Designing a minibinder against a YybH family protein

A methionine at the end of a helix sits in the middle of this site on a YybH family protein from Cytophagales, with hydrophobic side chains, arginines and polar loops around it. The starting design is a helical minibinder of 74 residues. All structures and binding effects here come from computation, and none has been measured in a lab.

Target sequence: MKKNQLLFLLSLLAGACSSNNTTPVNNQLATPVGVEEAIATSNRMYWQAFTTGDSTLFTERYAADACIMPADASALCGPDAAPAFFRVAYRQMGIRGGHFTTQGVWGSGDYATEQGLFELRNAHQTILGRGKYLVLWKKTAAGWKMFRDSFSPDHPAPPATEPAR

Starting binder: DDDDDESEEAIDNLYSAIANGSDKEDVKDAIKKWKKVINEEAPSPFWGMFKRTIKRLLKEHGYEELLPVLDEDD

A model of the two together, with the target as the first chain:
Amino acid sequence: MKKNQLLFLLSLLAGACSSNNTTPVNNQLATPVGVEEAIATSNRMYWQAFTTGDSTLFTERYAADACIMPADASALCGPDAAPAFFRVAYRQMGIRGGHFTTQGVWGSGDYATEQGLFELRNAHQTILGRGKYLVLWKKTAAGWKMFRDSFSPDHPAPPATEPAR
Amino acid sequence: DDDDDESEEAIDNLYSAIANGSDKEDVKDAIKKWKKVINEEAPSPFWGMFKRTIKRLLKEHGYEELLPVLDEDD
Repeated sequence: MKKNQLLFLLSLLAGACSSNNTTPVNNQLATPVGVEEAIATSNRMYWQAFTTGDSTLFTERYAADACIMPADASALCGPDAAPAFFRVAYRQMGIRGGHFTTQGVWGSGDYATEQGLFELRNAHQTILGRGKYLVLWKKTAAGWKMFRDSFSPDHPAPPATEPAR
Repeated sequence: DDDDDESEEAIDNLYSAIANGSDKEDVKDAIKKWKKVINEEAPSPFWGMFKRTIKRLLKEHGYEELLPVLDEDD
């Protein structure tokens, strides 16, 4: 009995070792369980979709009721938004690769916000654009999905003749 | 399938012509072919976004005189 209680106390110390979490508490805003891994998986699927031309890899990252919200166009919402966006981006704009840099993730419960930077390239590695995004993620029965995807390019400043005034 | 190949070829040819420093008439022809292909597949709600990208690339590669070719009417 006392040896079994000592084993339970060691198990509690192992649980206390769990509380020895090396993640700084003050540096980490509350993030829902699994969302950071889902973001990383989604980012890999994004570029795999553009590398291979596989619209399914792109589309399945979005919730059925998602909106894609580019800077210079009306929002595309609903189950047709992601396929329509991918068709334009892949076939007409010639996007074939790029990079995402996640700058931060915040949220609680079934929602999280991701802020990040993007760089887009074509098949010749020409930079087609750079910019920033803010994505609202929603936890669904099928896992974490993009719910509101807002982004804008970092345009060159207008010709520098006037904006500084 | 043929439509998909045509769109992908048109944009790739335009990017290649710009990057390779092709003769101005060849770049102009590539712009026109690309515009024709995207016009045939229904107008994109993102037209303004990729027009801006193409304009930037044309300026950066010394093809500013071709910007009116990109600014289309129907």

Each variant is built on the best design so far, and its swaps carry forward only where I say they are kept.

For Ile38Ser, in binder helix 2, the prediction is unchanged binding. Isoleucine rests against target Gln92 and serine hardly reaches it, so that contact seems dispensable.

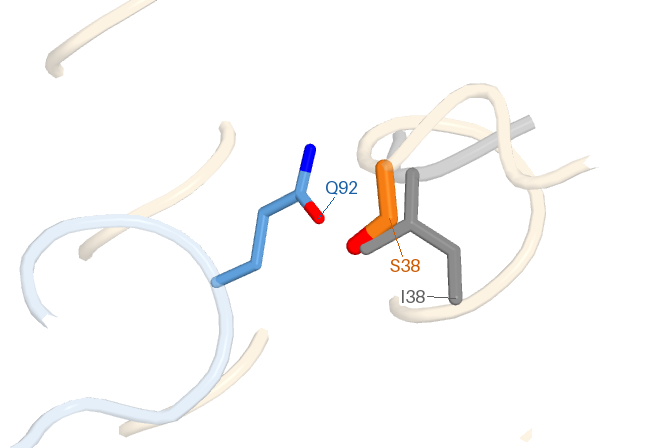
Ile38Ser beside target Gln92, with the old side chain gray, the new one orange and target residues blue. These views use one predicted model apiece and draw its polar contacts as dashes; a bond that most other predictions lack is treated as absent in the text.

The Tyr15Val variant, in helix 1, is expected to bind about as well as the start. Tyrosine hydrogen bonds to the backbone of target Met93 and lies against Met93, Asn122 and Leu128. Valine loses that bond and meets target Thr126 and Leu128 in a shifted pose, which may compensate.

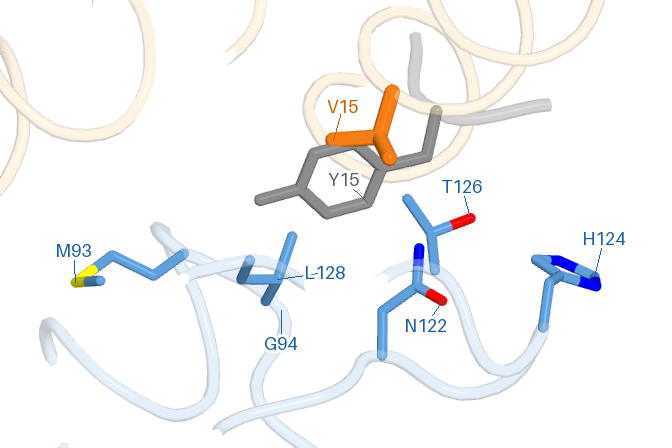
Tyr15Val with target Met93, Asn122, Thr126 and Leu128.

Once Ile38Met and Gly48Ser are introduced, predicted binding is neither tighter nor weaker. Methionine takes over the contact with target Gln92, while serine, in helix 3, only grazes target Asp72, as glycine does.

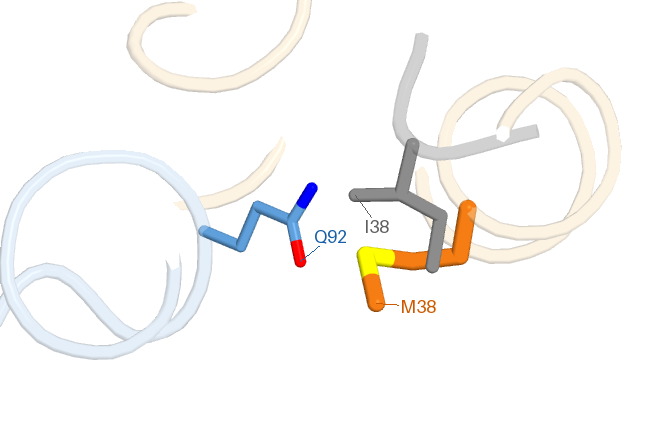
Ile38Met beside target Gln92.

For Pro45Asn, early in helix 3, the prediction is improved binding, and the swap is kept. Proline leans on target Leu76. With asparagine the binder shifts, the new side chain skims the target loop from Asp72 to Leu76, and binder Arg52 reaches target Pro153. A small polar group probably suits this loop better, though the shift itself may contribute.

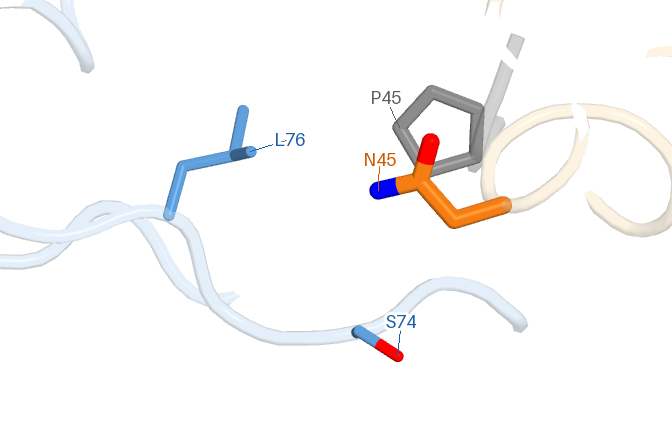
Pro45Asn with target Ser74 and Leu76.

The Glu64Lys variant is expected to bind much like the best design so far. Neither side chain at this helix 4 position holds a target contact, which is probably why reversing the charge matters so little.

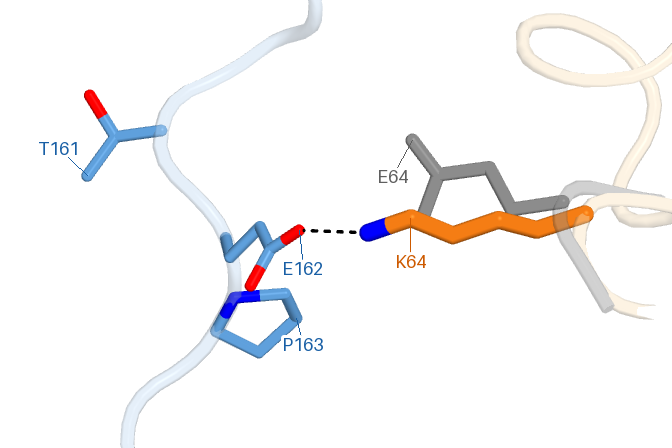
Glu64Lys with target Thr161, Glu162 and Pro163.

With Asp74Asn at the binder's C terminus, modelled affinity stays about the same. The swap removes a charge from a tail residue that has no lasting target contact in either form.

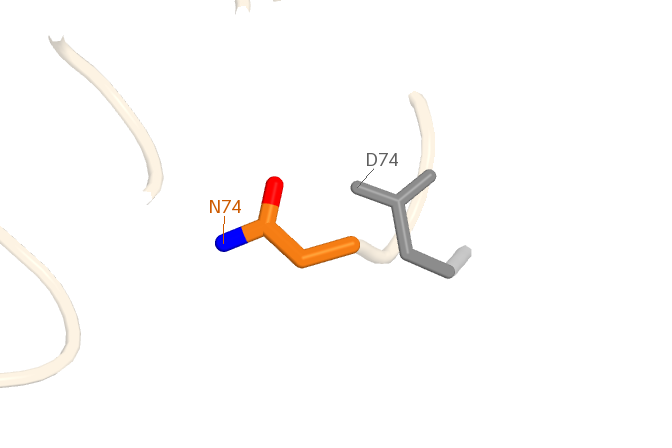
Asp74Asn, with no target residue near enough to draw.

For Met49Asp, in helix 3, the computed call is no real change. Methionine touches target Phe85, whereas aspartate finds no stable partner. The binder repositions, and its Asp12 trades a hydrogen bond to target His124 for a salt bridge to target Arg96, possibly offsetting the lost packing.

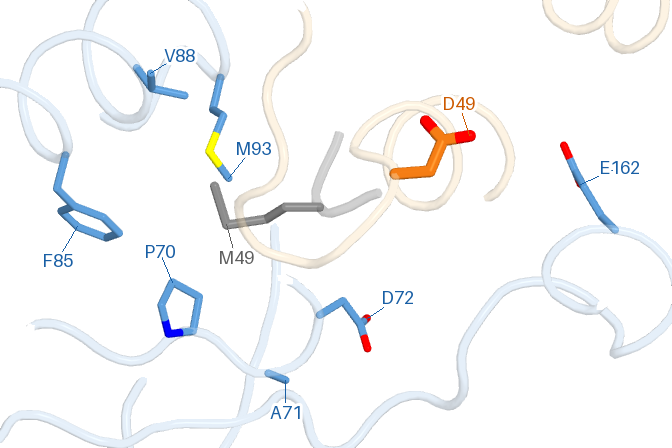
Met49Asp with target Pro70, Asp72, Phe85 and Met93.

The Arg56Tyr variant, also in helix 3, is predicted to bind more tightly than the best design so far, and it is kept. Arginine hydrogen bonds to the backbone of target Ile127 and Leu128. Tyrosine instead lies across target Leu128, Gly129 and His155. Glycine leaves an open surface, and covering it with a ring plausibly pays more than hydrogen bonds that compete with water.

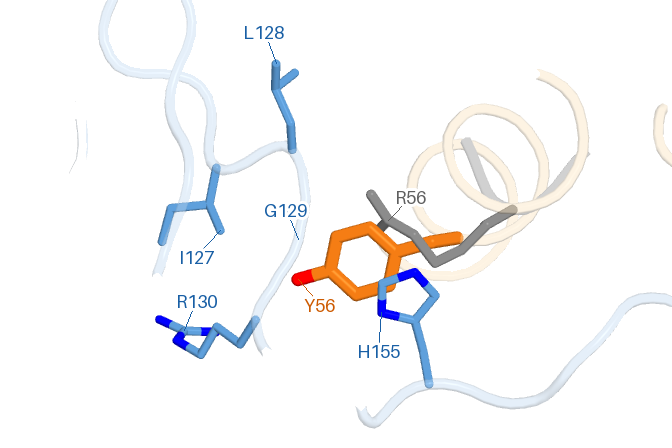
Arg56Tyr with target Ile127, Leu128, Gly129 and His155.

Once Asn45Phe is introduced, the design becomes a weaker binder in the model. The ring rests on target Leu76, but binder Ser7, Pro43 and Phe46 lose contacts with target Gln92, Val88 and Ala73, respectively. Proline and phenylalanine both lean on Leu76 and both trail asparagine, suggesting that hydrophobic contact is poorly rewarded here.

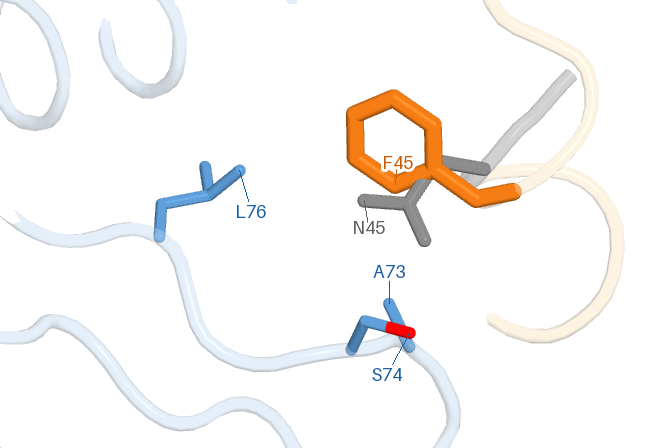
Asn45Phe with target Ala73, Ser74 and Leu76.

For Asp73Glu, in the binder's tail, predicted binding is unchanged. Aspartate only brushes target Ala164 and Arg165, so little seems lost when glutamate makes no regular contact.

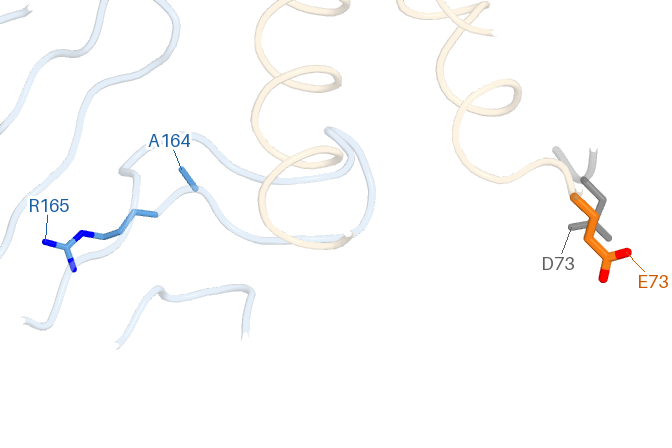
Asp73Glu with target Ala164 and Arg165.

The variant with Tyr56Phe and Leu57Gln is expected to bind about as well as the best design so far. Phenylalanine covers the same target residues as tyrosine, suggesting that the ring matters more than the hydroxyl. Next door, glutamine exchanges leucine's packing against target Leu128 for a hydrogen bond to the Ile127 backbone. The two effects could also cancel.

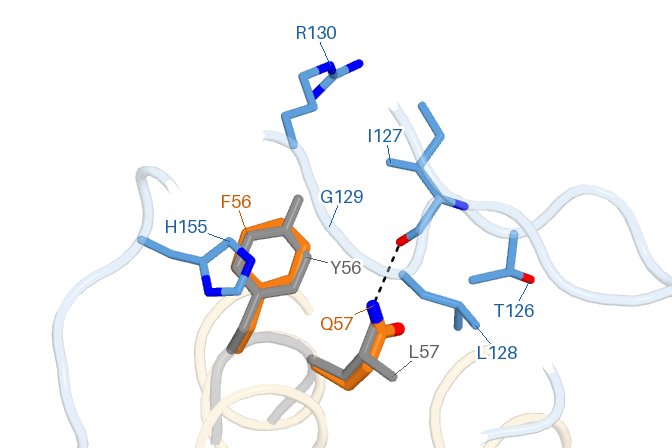
Tyr56Phe and Leu57Gln with target Ile127, Leu128, Gly129 and His155.

Once Tyr15Arg and Gly48Val go in together, predicted binding becomes far weaker. The binder cannot be placed reliably, so there are no new contacts to interpret. Arginine might put a charge against target Met93 and Leu128, or valine might crowd target Asp72, but neither swap is tested alone.

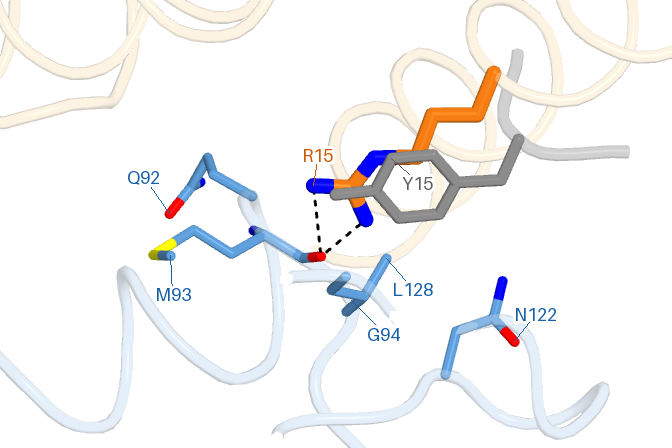
Tyr15Arg with target Met93, Asn122 and Leu128.

For Tyr15His with Phe46Tyr, the prediction is essentially unchanged binding. Histidine loses the bond to the target's Met93 backbone but makes one to Asn122 and still touches Leu128. In helix 3, the new tyrosine retains phenylalanine's contacts with target Ala73, Leu76 and Val88, though not Phe85. Both rings seem to be workable substitutes.

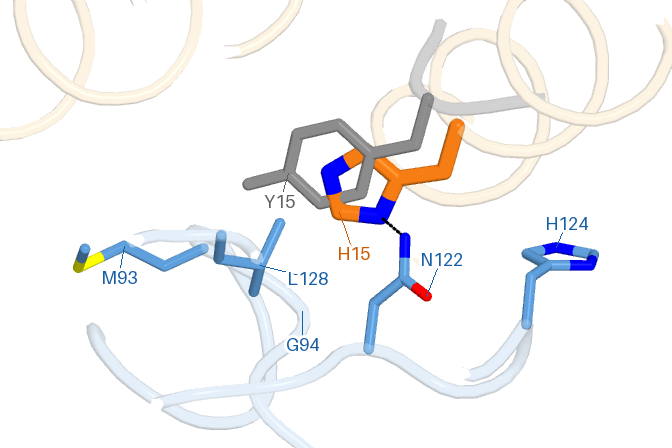
Tyr15His with target Met93, Gly94, Asn122 and Leu128.

The Met49Arg variant is expected to bind far less tightly than the best design so far. In that design, methionine nestles among target Pro70, Asp72, Phe85 and Met93. Arginine retains only Pro70, the pose moves, and other binder residues let go of target Val88 and Gln92. Since aspartate is tolerated in an earlier background, charge alone is a poor explanation. More likely, a long, positive side chain fits badly in this mostly nonpolar spot.

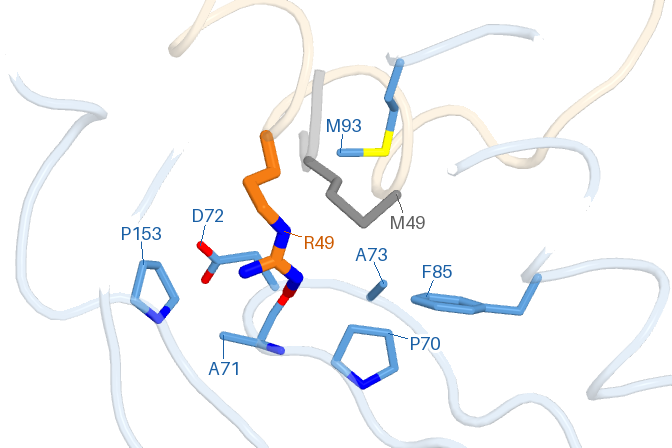
Met49Arg with target Pro70, Asp72, Phe85 and Met93.

Once Ser7Ala and Pro43Asp are introduced, the design is predicted to bind more tightly, and both are kept. In helix 1, serine rests on target Gln92, while alanine only grazes Arg91 and Gln92. In the loop before helix 3, aspartate gives up proline's contact with target Val88. These contacts do not explain the gain. Alanine may steady the helix, and aspartate may complement the target's arginines from a distance, but neither can be credited separately.

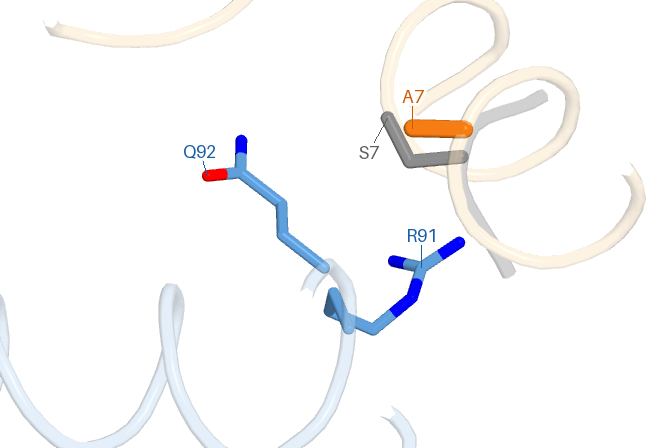
Ser7Ala with target Arg91 and Gln92.

For Asn20Asp with Lys33Glu, in helices 1 and 2, computed binding is unchanged. Neither position engages the target before or after, and extra negative charge there appears to add nothing.

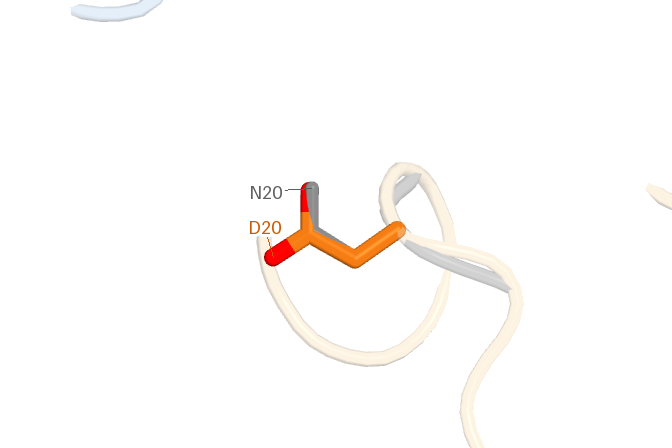
Asn20Asp, with no target residue near enough to draw.

The Ile11Met variant, in helix 1, is expected to bind less tightly than the best design so far. Both side chains touch target Met93, and binder Phe46 even regains target Phe85, so the contacts leave the loss unexplained. Branched isoleucine may simply fit better than flexible methionine.

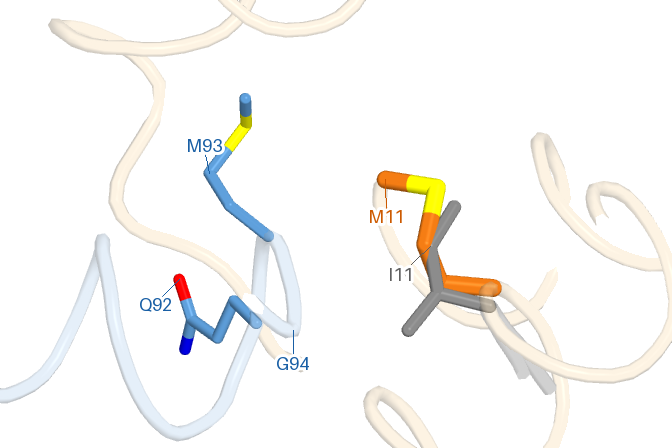
Ile11Met with target Gln92, Met93 and Gly94.

The best design overall carries Ser7Ala, Pro43Asp, Pro45Asn and Arg56Tyr. It is predicted to bind far better than the start, and its interface is modelled with confidence.

Final binder: DDDDDEAEEAIDNLYSAIANGSDKEDVKDAIKKWKKVINEEADSNFWGMFKRTIKYLLKEHGYEELLPVLDEDD

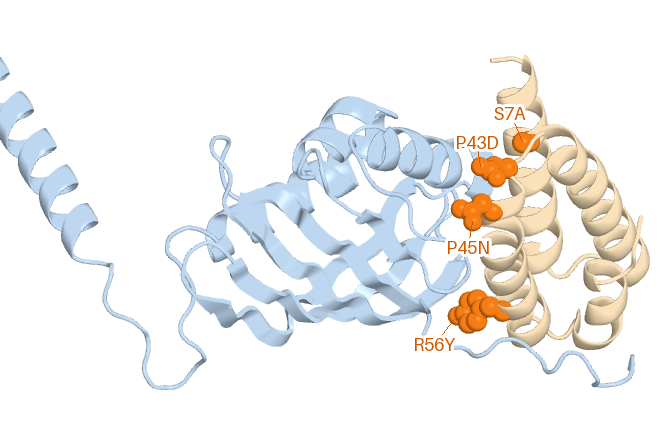
The final complex, with the target pale blue, the binder pale orange and side chains that differ from the start as orange spheres.

For this target, the predictions favor a hydrophobic center with polar edges. Binder Ile11, Tyr15, Met49 and Phe50 gather around target Met93, while binder Phe46 covers target Leu76 and Val88. Isoleucine is preferred to methionine at binder position 11, whereas position 15 also accepts valine or, alongside Phe46Tyr, histidine. The clearest preferences are an aromatic ring at binder position 56, over target Leu128, Gly129 and His155, and a small polar residue at 45, where asparagine ends up hydrogen bonded to target Ser74. Binder Ala7 and Asp43 are favored as a pair.

At the edges, binder Asp4, Asp5 and Glu8 form salt bridges with the target's cluster of Arg87, Arg91 and Arg96, and binder Arg52 pairs with target Asp72, although no swap tests these directly. On the binder, the predictions argue against arginine at 49, phenylalanine at 45, methionine at 11, and Arg15 combined with Val48, and they offer little reason to adjust charges on the tail or on surfaces far from the site.